Designing a minibinder against the thioesterase PaaI

The target is acyl-coenzyme A thioesterase PaaI from Bacillota.

Target sequence: MENEDLTGVFAKTIEENEFMKMMGLEAIEVRRGYAKCRIKMDKKFCNPYGTLHGGMLYSLADITAGFAACSYGPKAVTVDGDLHFLNPAIRTEYVYCEAKEQRRGNDLSVFGVEIMNDRDKILDTGTFTYFNIH

Starting binder sequence: HRKSLEEIVEENMNELFRRAKRTGAEFHVAKQRQYLLVLKQYEDGSVKLTVLDHRTLKEYGLQVTPEQHEGKEDEVVREFVEGAKRVLQ

A model of the two together, with the target as the first chain:
């Protein structure tokens, strides 16, 4: 079904992956071409300036868009990811990422990502591109 | 002078073939202006060339067997460039 709720499938993926568990990653909603995930802020994810590491934000974006890319069944591999850091993630309890399909081609799938904090402040925007493995 | 679509695709895909021979990696990626280029090597020795225009979201791909591309990379790239022109322009 096009609107099938796949959240449970990817929640299991998270529980079986040490990196995703270390991040505290939670799948909020996954459907074909769409994924929303979150992480809870923790000091261990912050850079020396007290803001969330850019690498953690990048990981959140890549994994979230990757869930959306894999939501159709076939595996997908990241081949490009651009993330723009607009505002720091300070005084934030939760960070949310949404990934929305912009195009699903034969070989390449493109997703727009947005990262927001728990106070509706935009933190990051970007575009992630995946090669579809057939 | 600003490079044409043809120059961007040809130059980058030639470089991706060179990287593929040198490194043997599964994926080779280049990005110039709005264009993303990918060369994927498969276990059977076939190769897939793909270009995506991030502005229009149009893509073109060409898959070739080992017989078609080994020792003929220049010909494969020229064919790819012509296809990219037809699809992305």
């Amino acid at each position: 079904m096009e609107n099938e709720d796949l959240t449970g499938v990817f929640a299991k993926t998270i529980e079986e992956n040490e990196f995703m568990k270390m991040m505290g990653l939670e799948a909020i909603e996954v459907r074909r071409g769409y994924a929303k995930c979150r992480i809870k802020m923790d000091k261990k994810f912050c850079n020396p300036y007290g803001t969330l590491h850019g690498g953690m934000l990048y990981s959140l974006a890549d994994i979230t868009a990757g869930f959306a890319a894999c939501s159709y069944g076939p595996k997908a591999v990241t081949v490009d990811g651009d993330l723009h850091f607009l505002n720091p993630a300070i005084r934030t309890e939760y960070v949310y990422c949404e990934a929305k399909e912009q195009r699903r081609g034969n070989d390449l799938s493109v997703f727009g990502v947005e990262i927001m904090n728990d106070r509706d402040k935009i933190l990051d925007t970007g575009t992630f591109t995946y090669f579809n493995i057939h | 002078h600003r490079k044409s679509l043809e120059e961007i695709v040809e130059e980058n895909m030639n470089e991706l073939f060179r990287r593929a021979k040198r490194t043997g990696a599964e994926f080779h990626v280049a990005k110039q202006r709005q264009y993303l280029l990918v060369l994927k090597q498969y276990e059977d020795g076939s190769v897939k060339l793909t270009v995506l225009d991030h502005r229009t979201l149009k893509e073109y791909g060409l898959q070739v067997t080992p017989e078609q591309h080994e020792g003929k990379e220049d010909e494969v790239v020229r064919e790819f460039v012509e296809g990219a022109k037809r699809v992305l322009q």

All structures and binding effects here are model predictions, so experiments might show something different.

1. Does tyrosine in place of binder Val29, which only grazes target Val79, improve, impair or maintain binding? Prediction: it likely impairs binding. The tyrosine cannot be placed with confidence, leaving the cause unclear. The starting design remains the baseline.

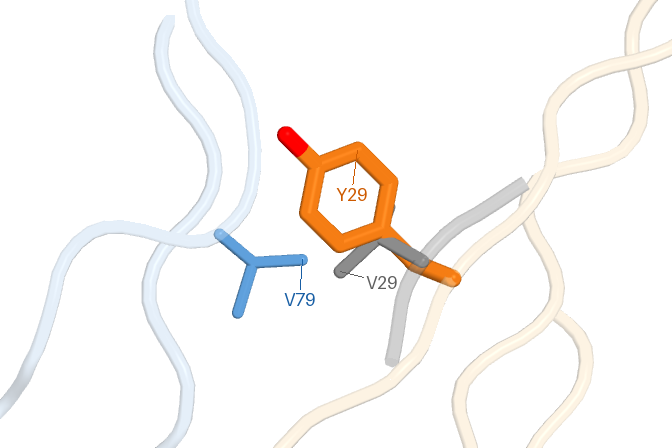
Tyrosine (new, orange) in place of Val29 (old, gray), with target Val79 (blue). In every panel, a dashed line is a polar contact in that particular model; the text follows the consensus of the predictions, so the two can differ.

2. Binder Glu59 touches target Gly105, hydrogen-bonds to the backbone of Asn106, Asp107 and Leu108, and sits near Asp107's negative charge. How does methionine in its place affect affinity? Prediction: positively. Met59 rests against Gly105 and Leu108, and relief of charge repulsion probably outweighs the lost hydrogen bonds. Binder Leu52 shifts from target Leu108 to Val110, and binder Thr50 loses its hydrogen bond to Asp107. This becomes the baseline.

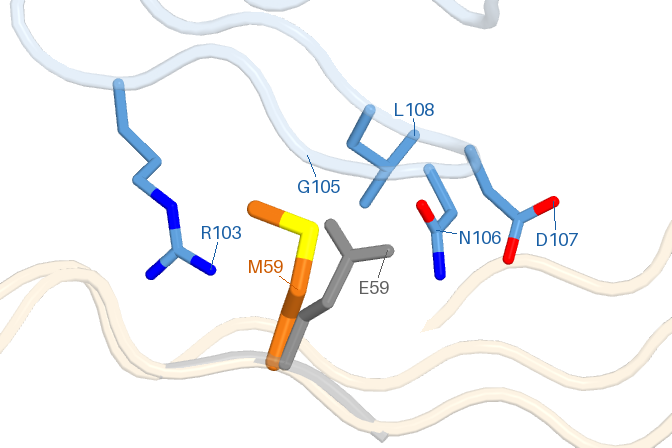
Methionine in place of Glu59, with target Arg103 and Gly105 through Leu108.

3. Binder Lys48 lies against target Asp107, forming a salt bridge. Would arginine in its place leave binding unaffected? Prediction: no, binding would rise. Arginine keeps the bridge, while binder Thr50 regains its bond to Asp107 and binder Leu52 its contact with target Leu108. Arginine's broader charged group may seat this target loop better. Arg48 is kept.

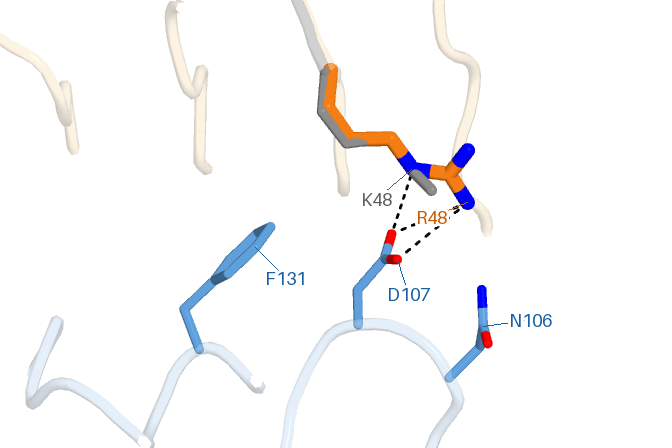
Arginine in place of Lys48, with target Asn106, Asp107 and Phe131.

4. Binder Arg48 pairs with target Asp107, while His54, in a binder loop, skims target Val110, Thr127 and Thr129. Is lysine in place of both deleterious? Prediction: yes. Lys48 still bridges to Asp107, and Lys54 bridges to target Asp80 and Asp82, but the contacts just regained by Thr50 and Leu52 disappear. Losing arginine probably contributes, though Lys54's own effect is unknown. The baseline stands.

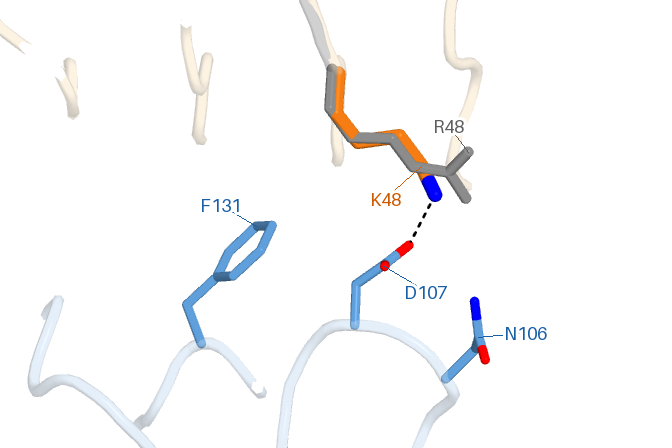
Lysine in place of Arg48, with target Asn106, Asp107 and Phe131.

5. Thr50, on the binder's third strand, touches target Asp107 and Leu108 and hydrogen-bonds to the former. Does a variant with valine in its place bind more tightly? Prediction: yes. Valine, similar in shape but lacking the hydroxyl, touches both residues, suggesting that a nonpolar fit matters more than the hydrogen bond. Val50 joins the baseline.

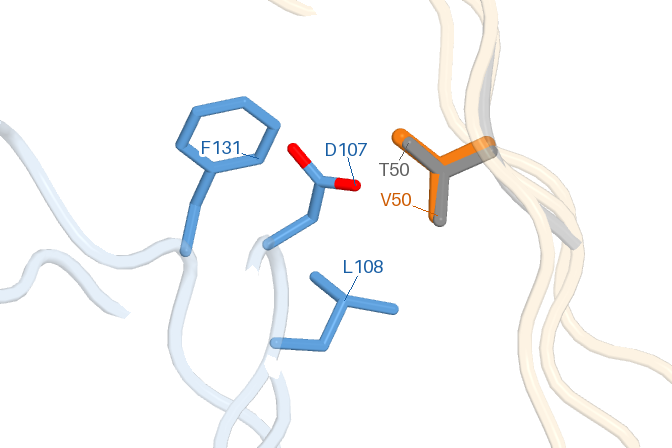
Valine in place of Thr50, with target Asp107, Leu108 and Phe131.

6. Binder Leu52 nestles against target Leu108 and Val110. What does glutamine in its place do to binding? Prediction: it likely impairs binding severely. Gln52 retains only Leu108, and its polar amide probably suits this greasy patch poorly. Leucine stays.

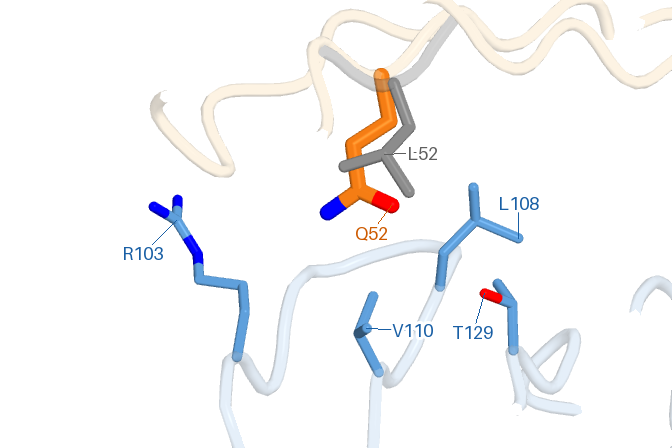
Glutamine in place of Leu52, with target Arg103, Leu108, Val110 and Thr129.

7. Binder Leu52 contacts that same patch, and binder Lys58 just brushes target Arg103. How is affinity affected by glutamate in place of Leu52 plus phenylalanine in place of Lys58? Prediction: negatively. Glu52 keeps Leu108 but loses Val110, while Phe58 leans on Arg103 and binder Val29 meets target Val79. A charge beside nonpolar residues may cost more than these contacts repay, though neither substitution is isolated. Both are dropped.

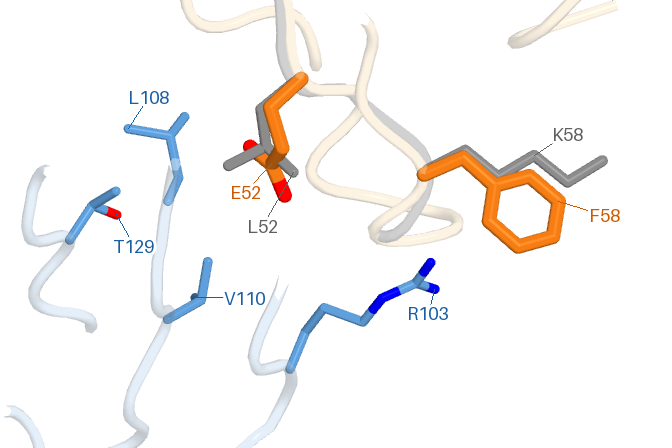
Glutamate in place of Leu52 and phenylalanine in place of Lys58, with target Arg103, Leu108, Val110 and Thr129.

8. Leu49, on the binder's third strand, makes no lasting target contact. Would alanine in its place leave binding unaffected? Prediction: yes, essentially. Alanine makes none either, which probably explains the tolerance. The baseline keeps leucine.

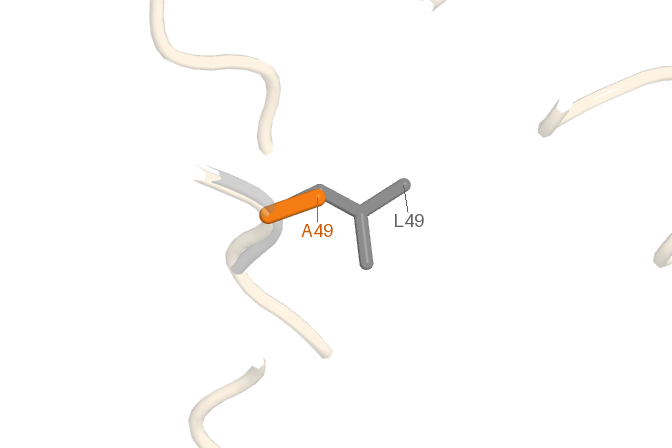
Alanine in place of binder Leu49.

9. Leu37, on the binder's second strand, also lacks a consistent target partner. Is phenylalanine in its place deleterious? Prediction: no, it is neutral. The larger ring finds no partner either and is not adopted.

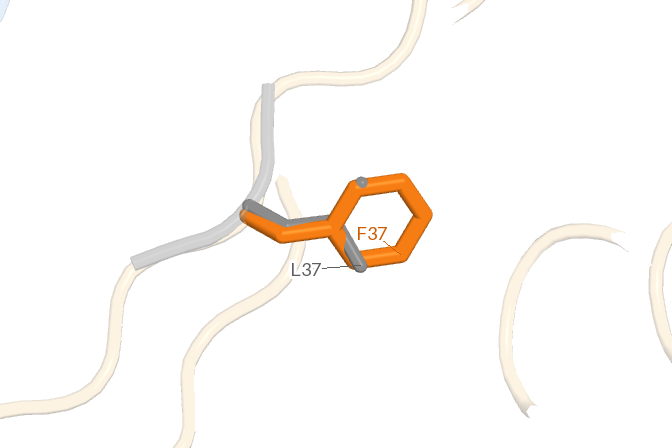
Phenylalanine in place of binder Leu37.

10. Binder Gln41, on the same strand, has no stable hold on the target. Does arginine in its place tighten binding? Prediction: no, binding is essentially unchanged. The added charge forms no lasting target interaction, and the baseline stands.

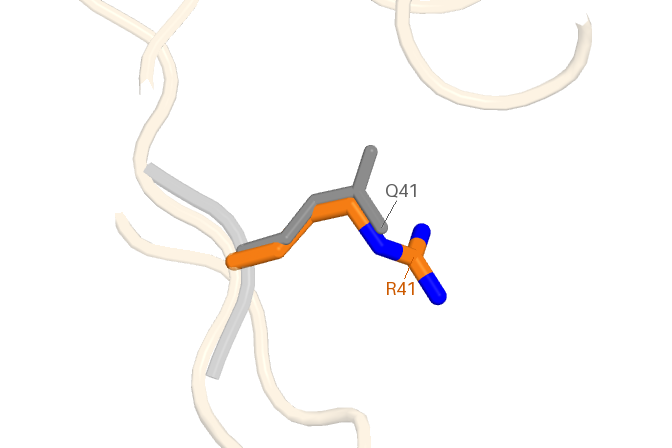
Arginine in place of binder Gln41.

11. Neither Val47, on the binder's third strand, nor His69, in a binder loop, reliably touches the target. Does alanine in place of both improve, impair or maintain binding? Prediction: it likely improves binding. Neither alanine engages the target, but binder Arg48 now reaches target Phe131. The effect may be indirect, and the contacts do not reveal which substitution matters. Both carry forward.

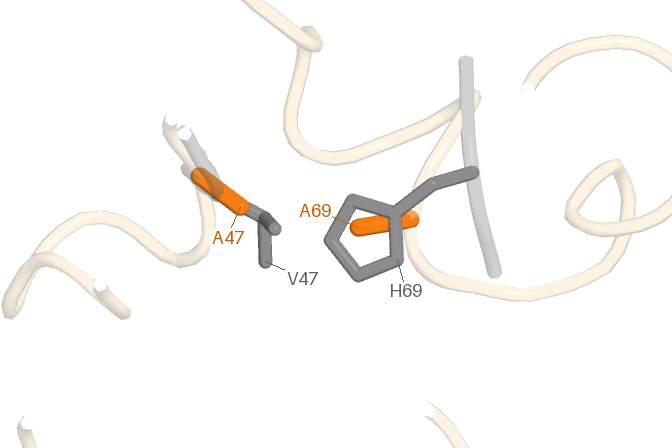
Alanines in place of binder Val47 and His69.

12. Binder Val50 touches target Asp107 and Leu108, and binder Met59 touches target Gly105 and Leu108. What is the effect on affinity of asparagine in place of Val50 with glutamate in place of Met59? Prediction: strongly negative. Asn50 keeps valine's partners. Glu59 touches Leu108 and bridges to target Arg103 but sits near Asp107 again, and binder Leu52 loses target Val110. Renewed repulsion and added polarity could both contribute. Neither substitution is kept.

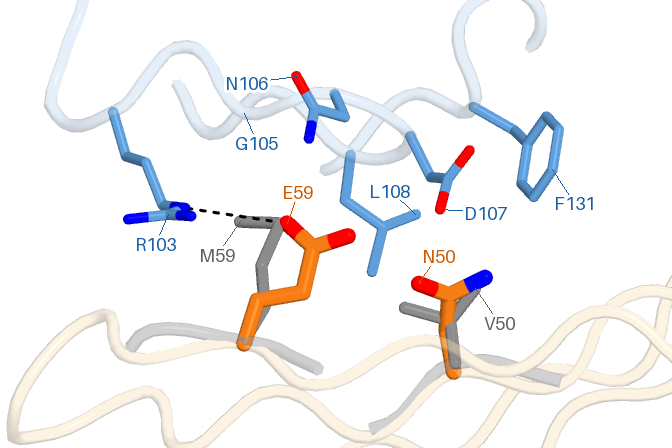
Asparagine in place of Val50 and glutamate in place of Met59, with target Arg103, Gly105 through Leu108, and Phe131.

13. Binder Arg48 now bridges to target Asp107 and touches Phe131. Would histidine in its place leave binding unaffected? Prediction: no, binding would drop. Histidine touches both, but a hydrogen bond replaces the salt bridge. Shorter and mostly uncharged, it probably complements the aspartate less well. Arginine stays.

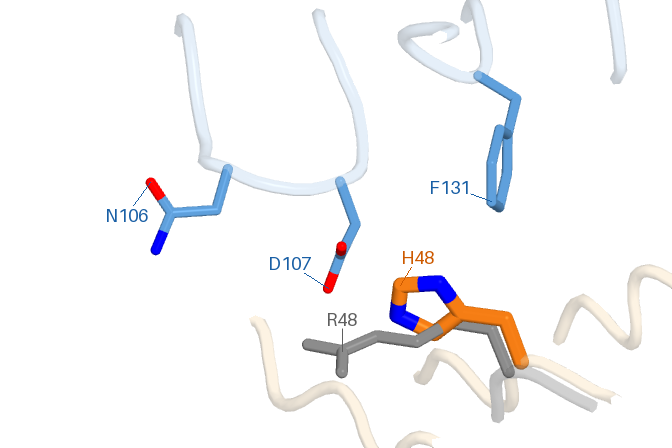
Histidine in place of Arg48, with target Asn106, Asp107 and Phe131.

14. Binder Leu36 lies against target Asp80 and Thr129, and binder Met59 against target Gly105 and Leu108. Is tyrosine in place of Leu36, together with alanine in place of Met59, deleterious? Prediction: yes, severely. Tyr36 hydrogen-bonds to Asp80 but leaves Thr129, and Ala59 merely grazes target Arg103. Binder Val29 and His54 gain contacts, but binder Lys31 loses its bridge to target Asp82, and binder Leu52 loses target Val110. Lost packing at either substituted position could be responsible. The baseline stands.

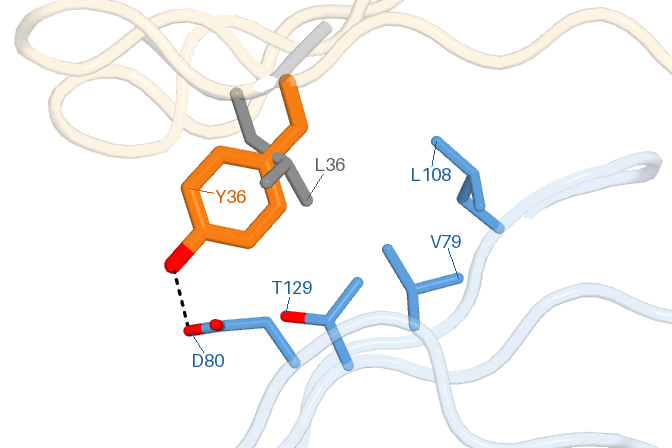
Tyrosine in place of Leu36, with target Val79, Asp80, Leu108 and Thr129.

15. Lys40, on the binder's second strand, rests against target Phe131. Does a variant with methionine in its place bind more tightly? Prediction: no, binding is much weaker. Methionine still touches Phe131, but the binder shifts, its Lys31 losing the bridge to target Asp82 and its Arg48 losing Phe131. Lysine may help set the binder's orientation, though its own contact does not explain how. Lys40 stays.

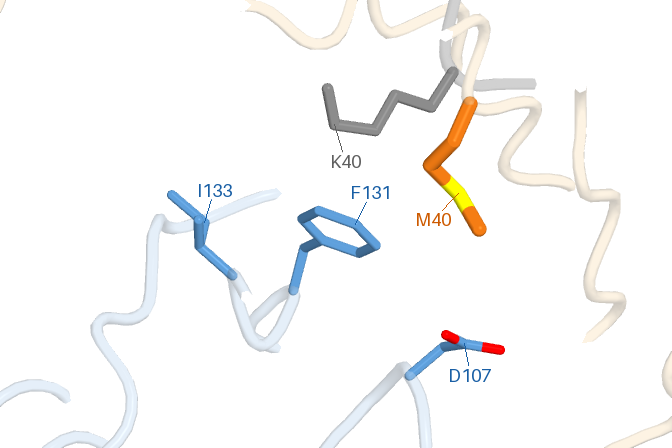
Methionine in place of Lys40, with target Asp107, Phe131 and Ile133.

16. Binder Leu37 still has no regular target contact in the baseline that now carries Ala47 and Ala69. What does phenylalanine in its place do here? Prediction: it likely maintains binding. The ring again finds no target partner, and binder Phe27 loses target Val77 at no evident cost. Leucine is retained.

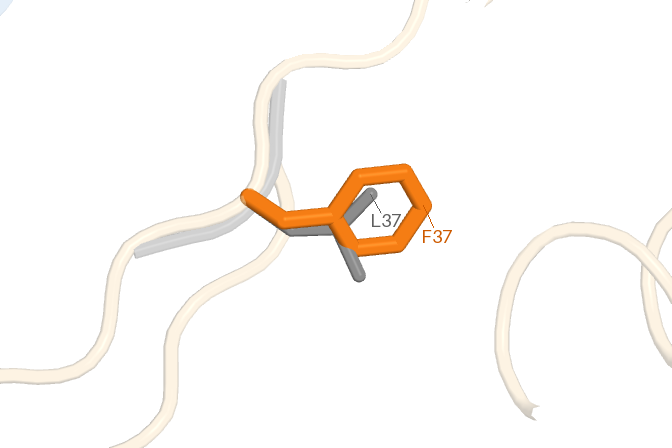
Phenylalanine in place of binder Leu37.

17. Lys31, on the binder's first strand, lies along target Asp80 and forms salt bridges with it and Asp82. How does phenylalanine in its place affect affinity? Prediction: very negatively. The ring touches Asp80 but cannot pair with either charge, the probable cause. Binder His54 gains a hydrogen bond to target Thr129, while binder Leu52 loses target Val110. Lysine stays.

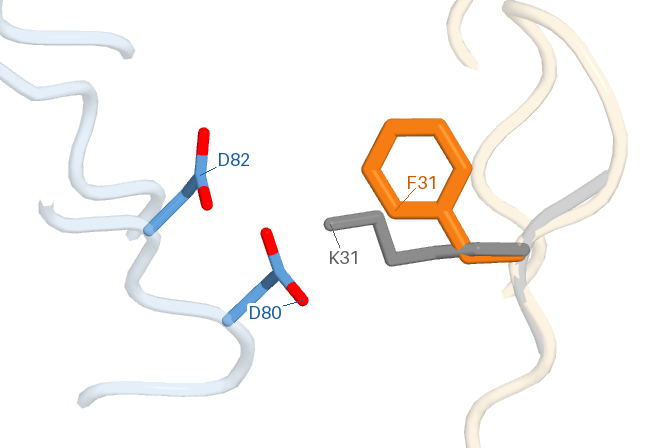
Phenylalanine in place of Lys31, with target Asp80 and Asp82.

The best design is variant 11, carrying Ala47, Arg48, Val50, Met59 and Ala69. It is predicted to be far better than the start, with a confidently modelled interface.

Final binder sequence: HRKSLEEIVEENMNELFRRAKRTGAEFHVAKQRQYLLVLKQYEDGSARLVVLDHRTLKMYGLQVTPEQAEGKEDEVVREFVEGAKRVLQ

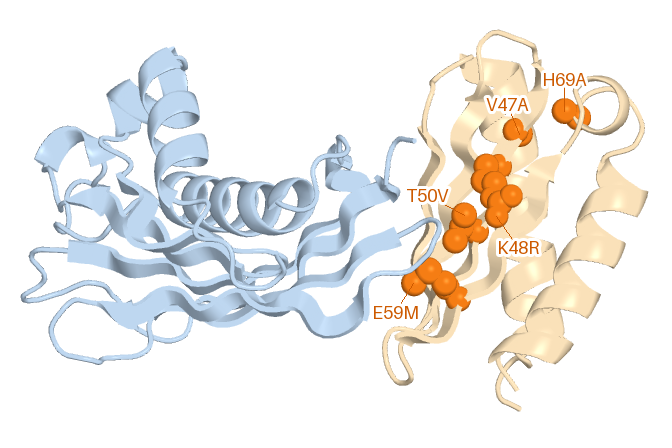
The final complex, with the target pale blue, the binder pale orange and substituted side chains as orange spheres.

The predictions favor a binder that meets this target's aspartates with positive charge: Lys31 for Asp80 and Asp82, and Arg48 for Asp107. Around target Leu108 and Val110, they favor nonpolar side chains, namely binder Val50, Leu52 and Met59. Alanines at binder positions 47 and 69 are favored as a pair, apparently indirectly.

The rest of the modelled interface is inherited from the start. Binder Phe27 covers target Val77, Val79 and Phe131, and binder Val38 and Lys40 also meet Phe131. Binder Leu36 lies against target Asp80 and Thr129, and binder Leu57 against target Gln102 and Arg103, with a backbone hydrogen bond to the latter.

On the binder, the predictions argue against an acid at 59, polar side chains at 50 or 52, tyrosine at 29, and giving up the positive residues at 31, 40 or 48.